# Mutating a minibinder against CheY

The target is CheY, or a CheY-like receiver domain, from Flavobacteriaceae.

Target sequence: MTETTICIIDDDKIYQSLTKKMLLRFHENSNILQFMNGKEALEYFRSKIYQNEHLPRIVLLDINMPVMDGWEFLGKLEELETDFKSIKIHIVSSSIAIADMEKAKGNHNIASYITKPIRLDIIKNLFS

Starting binder sequence: NEDEKEDIIIILIFLLEALIAAFNFDDIRAINKGDGNYVFEITPKKKLTKKEFEKIKEKFKKMAIQYLSQNKFLLEVVLEGEYFIILKPAYEED

In silico complex, binder last:
């Protein structure tokens, strides 16, 4: 069996737990990594990149987080000069602000903008 | 579409589990009564005050309504006894 790593970056404990349970229900062989802020996630990615190790295939990235928000995380991740083609980054946010949606649309490293709560069909079809 | 309804019920179980874990509880049993209804039996590690249960119910209702709006589900929360929450999906019987 092939194991796929999915990373959830979100400071909301309830959303973290809900999303993990949903992911494992429909993608039971997935490895779920969870970070409560962008700084902790960035240190993980930096370490994996320096050691030339496998990165998560999918990142579910919240925008509004303390310490380091999702936009700052993405910008710093891009500075590490990694090949983002192997990483599918989805913004998952409660924000419906047009400015956030347009910012995501203008960034070719972002696969989609998903409003919370993440719909069941999106979870089921995450790898499609 | 019955498969989608079952998935939605399971997601509501996950939502309730996440809420209970946030309040430091960790035991939920989902019981299929065999008639198409699901009953959620919650056994908290410690007694919940009435105020704590109301906070959980309010937050669950708010998040569940937001999640269910696209599927037009009616959700009924039935509180039985001091220590149990019974959640029944409500639907039109007519």

Every structure and effect on binding described here comes from a computational prediction of the interface, not from measurement.

## Y67D

The starting binder has no reliable placement on the target. What happens when Tyr67, in its second helix, becomes aspartate? Predicted binding is weaker. The placement stays uncertain, so contacts cannot explain why.

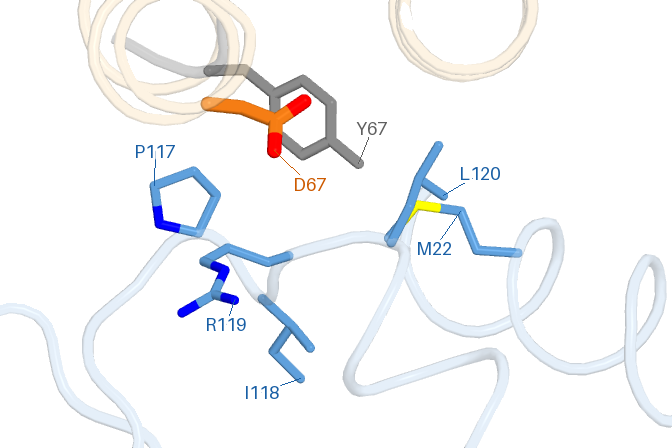
Y67D near target Met22 and Pro117 to Leu120, with the old side chain gray, the new one orange and target residues blue. Here and below, any dashes link polar atoms that lie close in one sampled model; the text counts only contacts that most of the models share.

## A18L/A22V

Does the unplaced starting binder benefit from larger hydrophobic side chains at Ala18, in its first helix, and Ala22, in a loop? The predicted effect is negative. No dependable pose emerges, and neither mutation can be blamed alone.

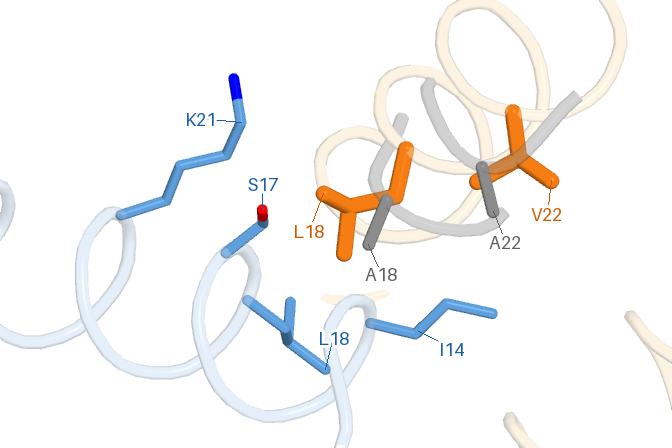
A18L/A22V with target Ile14, Ser17, Leu18 and Lys21.

## I13K

What if Ile13, in the first helix of the same starting binder, becomes a charged lysine? Predicted binding is far stronger, and this mutant becomes the best design so far. The binder now has a defined pose, although Lys13 makes no consistent target contact. A charge here may favor turning this side of the helix toward water and its hydrophobic face toward the target.

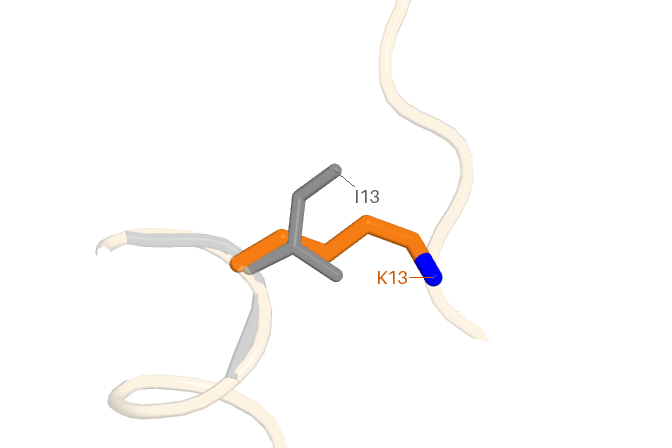
I13K, with no target residue close enough to draw.

## I10L

With I13K carried forward, Ile10 in the binder's first helix rests against target Arg25. How does its isomer leucine compare? Predicted binding is essentially unchanged, and Ile10 stays. Leu10 also meets Arg25, suggesting that either shape fits. Binder Gln66 gains a hydrogen bond to the backbone of target Lys116, without evident benefit.

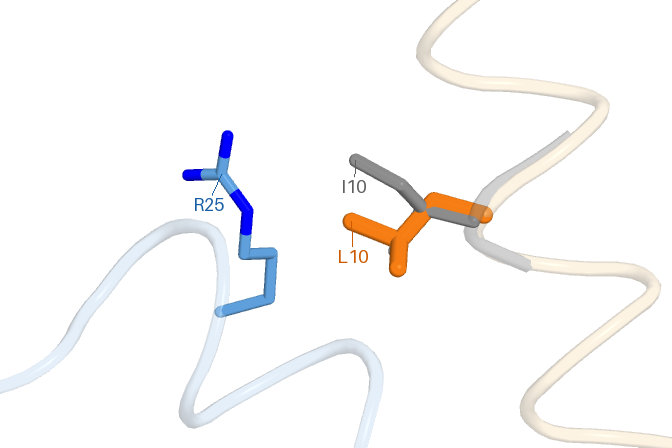
I10L beside target Arg25.

## V77A

Val77, in the binder's third strand, has no lasting contact with the target. Can it shrink to alanine? The mutation is predicted to diminish binding greatly. Ala77 makes no steady contact either, but target Leu120 loses its packing with binder Ile8 and its backbone hydrogen bonds with binder Tyr67 and Asn71, while binder Met63 reaches target Ile14. Valine may support the fold that positions both helices.

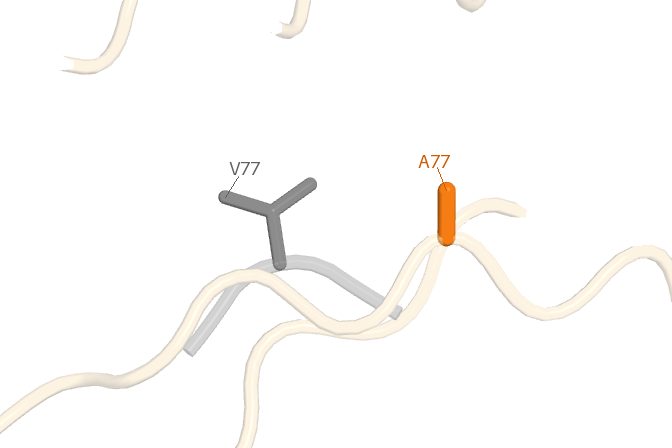
V77A, with the old binder laid onto the new pose and no target residue near enough to draw.

## D7E/I8A

In the binder's first helix, Asp7 forms salt bridges with target Arg25 and Lys124 and touches Phe26 and Leu120. Binder Ile8 also lies against Leu120. What follows from lengthening the acid and trimming the isoleucine?

Predicted binding is far weaker. Glu7 retains only Lys124 and Leu120, and Ala8 loses contact. Binder Ile11 also leaves target Phe26, and binder Tyr67 loses its hold on target Ile118 and Arg119. Both altered reach and lost hydrophobic bulk could contribute.

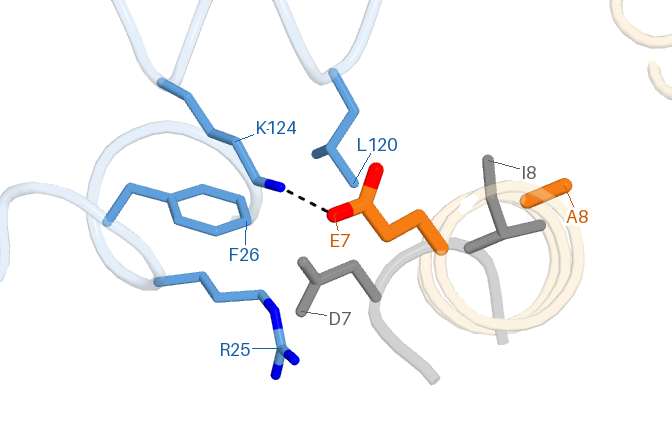
D7E/I8A with target Arg25, Phe26, Leu120 and Lys124.

## K59F

Lys59, in the binder's second helix, only grazes target Ile14. How does an aromatic ring fare there? The predicted effect is strongly negative, and the binder can no longer be placed reliably. So faint a contact hardly explains this; perhaps the rigid ring disturbs the binder's own packing.

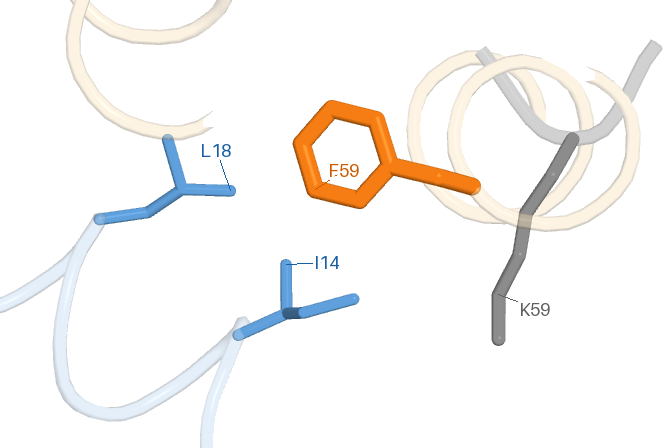
K59F near target Ile14 and Leu18.

## E17D/N71L

Glu17, in the binder's first helix, forms a salt bridge with target Lys21. Asn71, in its second, touches target Arg119 and hydrogen-bonds to the Leu120 backbone. What do aspartate and leucine do in their places? Predicted binding is sharply reduced, leaving no trustworthy pose. Aspartate has less reach and leucine's side chain cannot hydrogen-bond, but this mutant cannot separate those effects.

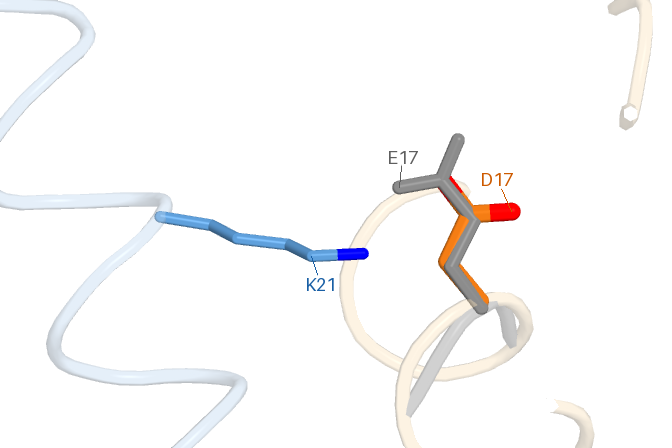
The E17D mutation with target Lys21.

## E4N

Glu4, early in the binder's first helix, brushes target Leu120. Does a neutral asparagine make a difference? Predicted binding stays about the same, so Glu4 remains. Asn4 settles against Leu120 and hydrogen-bonds to target Lys124, but such contacts may merely replace interactions with water.

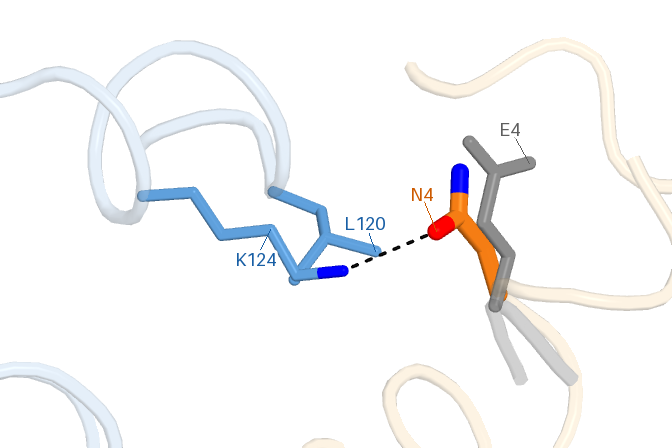
E4N with target Leu120 and Lys124.

## Y67D on the I13K design

In the best design so far, binder Tyr67 lies against target Pro117 and Arg119 and hydrogen-bonds to the backbone of Ile118 and Leu120. How does aspartate fare in this setting? Predicted binding is much weaker, and the pose becomes uncertain. Despite the nearby arginine, a short acid probably cannot replace the ring's surface or the hydroxyl's reach.

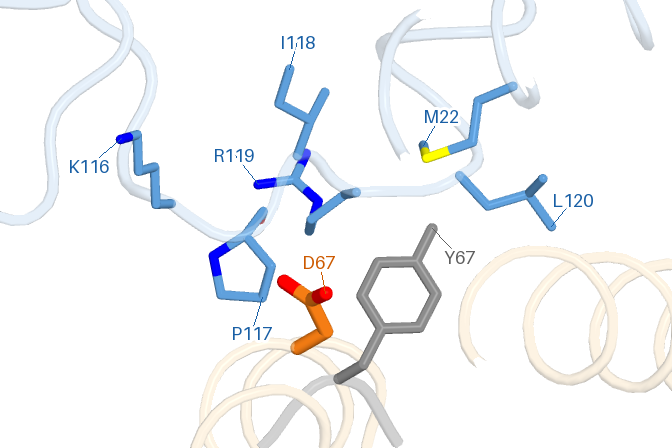
Y67D laid onto the earlier design's pose, with target Met22 and Lys116 to Leu120.

## N71F

Can phenylalanine stand in for binder Asn71, which touches target Arg119 and bonds to the Leu120 backbone? The swap is predicted to diminish binding severely. Phe71 finds no steady partner. Binder Ile8 and Ile11 lose target Leu120 and Phe26, respectively, while binder Tyr67 loses its bond to target Ile118 and meets Leu18. The small amide seems to help align the wider interface.

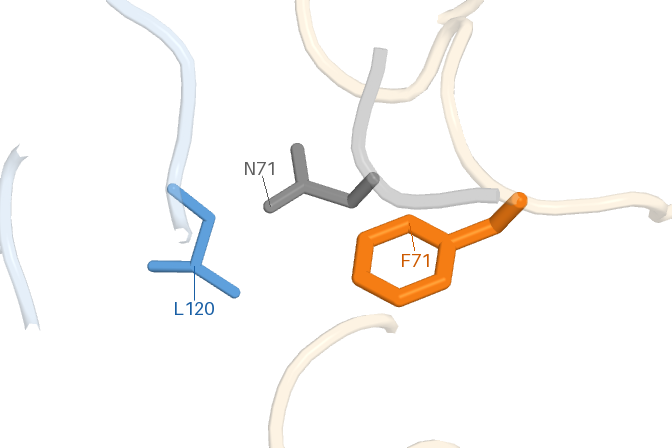
N71F near target Leu120, with the old binder laid onto the new pose.

## E17D

Binder Glu17 pairs with target Lys21. What if shortening it to aspartate is the only mutation? The predicted effect is strongly negative. The salt bridge survives, while binder Tyr67 loses contact with target Arg119. The contacts explain little of so large a drop, though a shorter acid might pull the binder out of position.

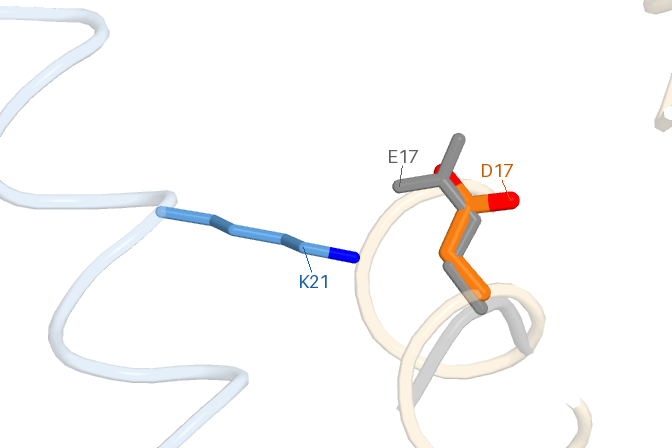
E17D beside target Lys21.

## A22E

Ala22 sits in a binder loop without consistent target contact. Does glutamate there matter? Predicted binding is improved, and A22E joins I13K in the best design so far. Glu22 has no steady target partner either, so the cause is unclear. It may suit an exposed loop or complement the site's positive charge from a distance.

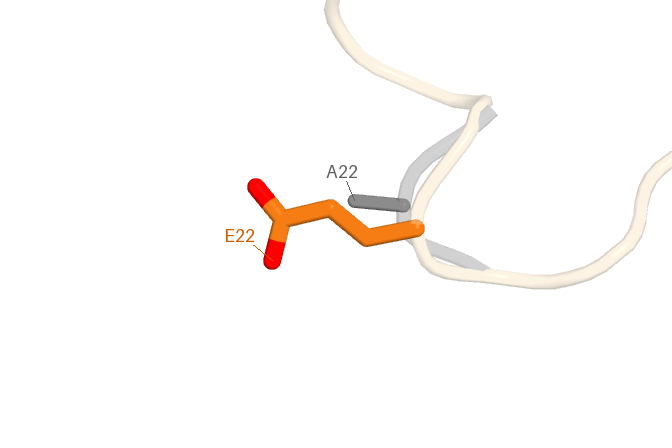
A22E, with no target residue within drawing range.

## F14L/Y67E

Phe14, in the binder's first helix, lies across target Lys21, Met22 and Arg25, while binder Tyr67 engages target Pro117 to Leu120. What happens when both rings are replaced? Predicted binding falls steeply, and no reliable pose remains. Losing tyrosine could suffice, judging from Y67D, so the effect of F14L itself is unknown.

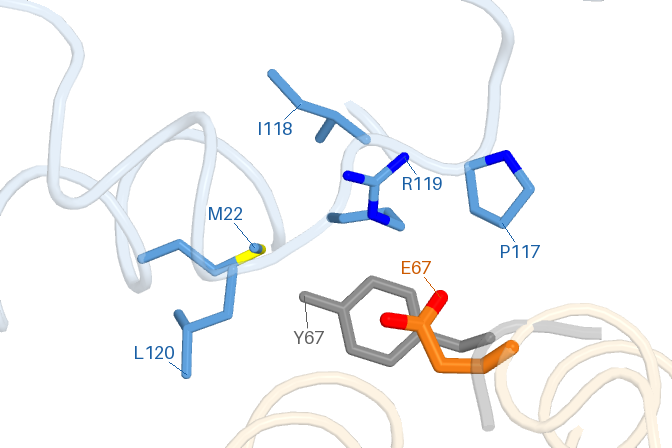
Y67E with target Met22 and Pro117 to Leu120.

## L15N

Leu15, in the binder's first helix, presses against target Leu18. Will asparagine, similar in size but polar, serve as well? Predicted binding is far weaker, and the binder's placement becomes doubtful. Burying an amide against leucine probably costs hydrogen bonds to water without replacing them.

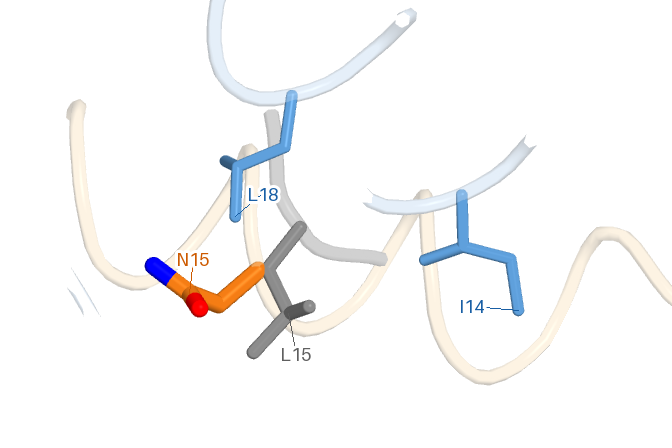
L15N near target Ile14 and Leu18.

## A18V/F53L

Binder Ala18 touches target Ile14, while Phe53, in the binder's second helix, has no steady target contact. What comes of enlarging one and shrinking the other?

The pair is predicted to boost binding, and both mutations enter the best design so far. Val18 meets target Ile14, Ser17, Leu18 and Lys21, Leu53 stays off the interface, and binder Ile11 loses target Leu120. Valine plausibly fills spare room, although its contribution cannot be separated from that of F53L. The earlier A18L came with a different partner mutation in an unplaced binder, so it sets no firm size limit.

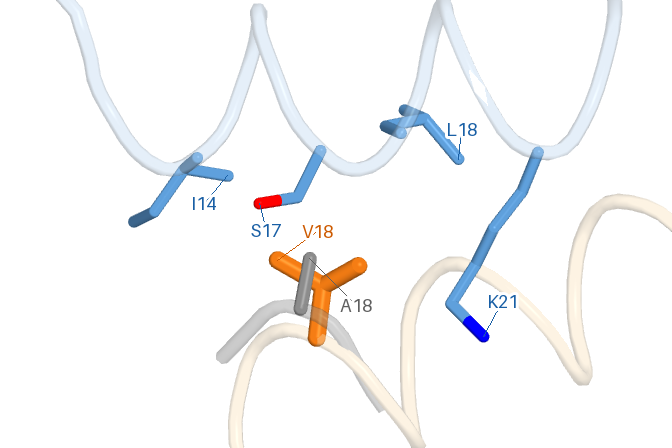
A18V with target Ile14, Ser17, Leu18 and Lys21.

## L15N on the I13K/A18V/A22E/F53L design

Binder Leu15 still touches target Leu18, now alongside binder Val18. Does asparagine fit these surroundings? Predicted binding is again greatly reduced, and Leu15 stays. This time the pose is defined, with Asn15 against Leu18, while binder Gln70 trades its hydrogen bond to the target Lys116 backbone for contact with Pro117. Touching Leu18 appears insufficient unless the side chain is hydrophobic.

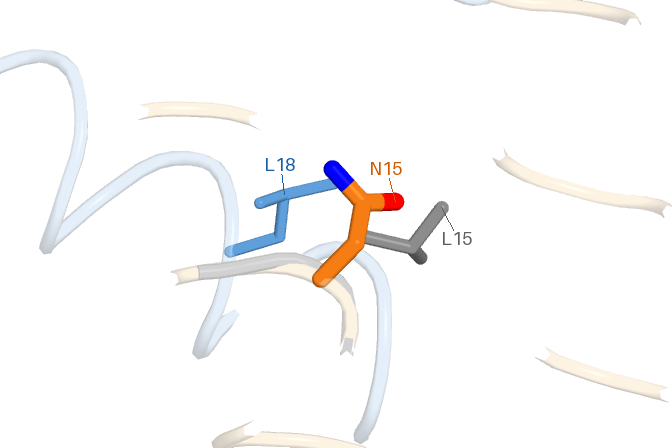
L15N beside target Leu18.

## I13K/A18V/A22E/F53L and what the target favors

The best design overall carries I13K/A18V/A22E/F53L, with a confidently modelled interface and far stronger predicted binding than the start.

Final sequence: NEDEKEDIIIILKFLLEVLIAEFNFDDIRAINKGDGNYVFEITPKKKLTKKELEKIKEKFKKMAIQYLSQNKFLLEVVLEGEYFIILKPAYEED

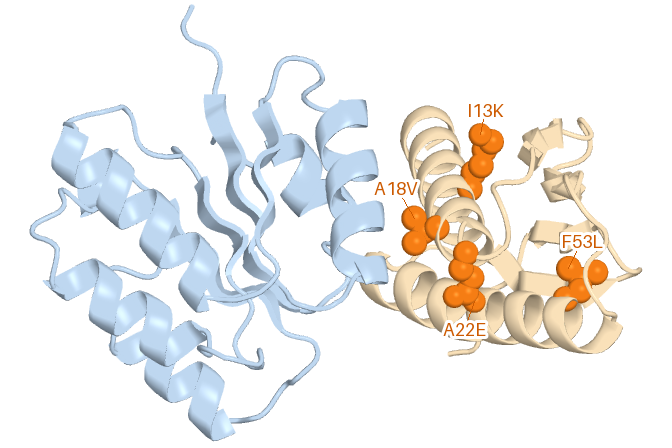
The final complex, with the target pale blue, the binder pale orange and side chains that differ from the start as orange spheres.

The predictions favor a first helix with a hydrophobic face. Binder Leu15, Val18 and Leu19 cover the area around target Ile14 and Leu18, binder Ile11 and Phe14 meet target Met22 and its neighbors, and binder Ile8 meets target Leu120. Binder position 10 accepts isoleucine or leucine. Acids border this face: binder Asp7 pairs with target Arg25 and Lys124, and binder Glu17, preferred over the shorter aspartate, pairs with target Lys21.

On the second helix, the predictions favor side chains that both pack and hydrogen-bond to the target backbone from Lys116 to Leu120, as binder Tyr67, Gln70 and Asn71 do. Away from direct contact, they favor charged Lys13 and Glu22 and hydrophobic Val77 in the binder. They argue against a polar residue at binder position 15, an acid at 67, phenylalanine at 59 or 71, and shrinking 77 to alanine.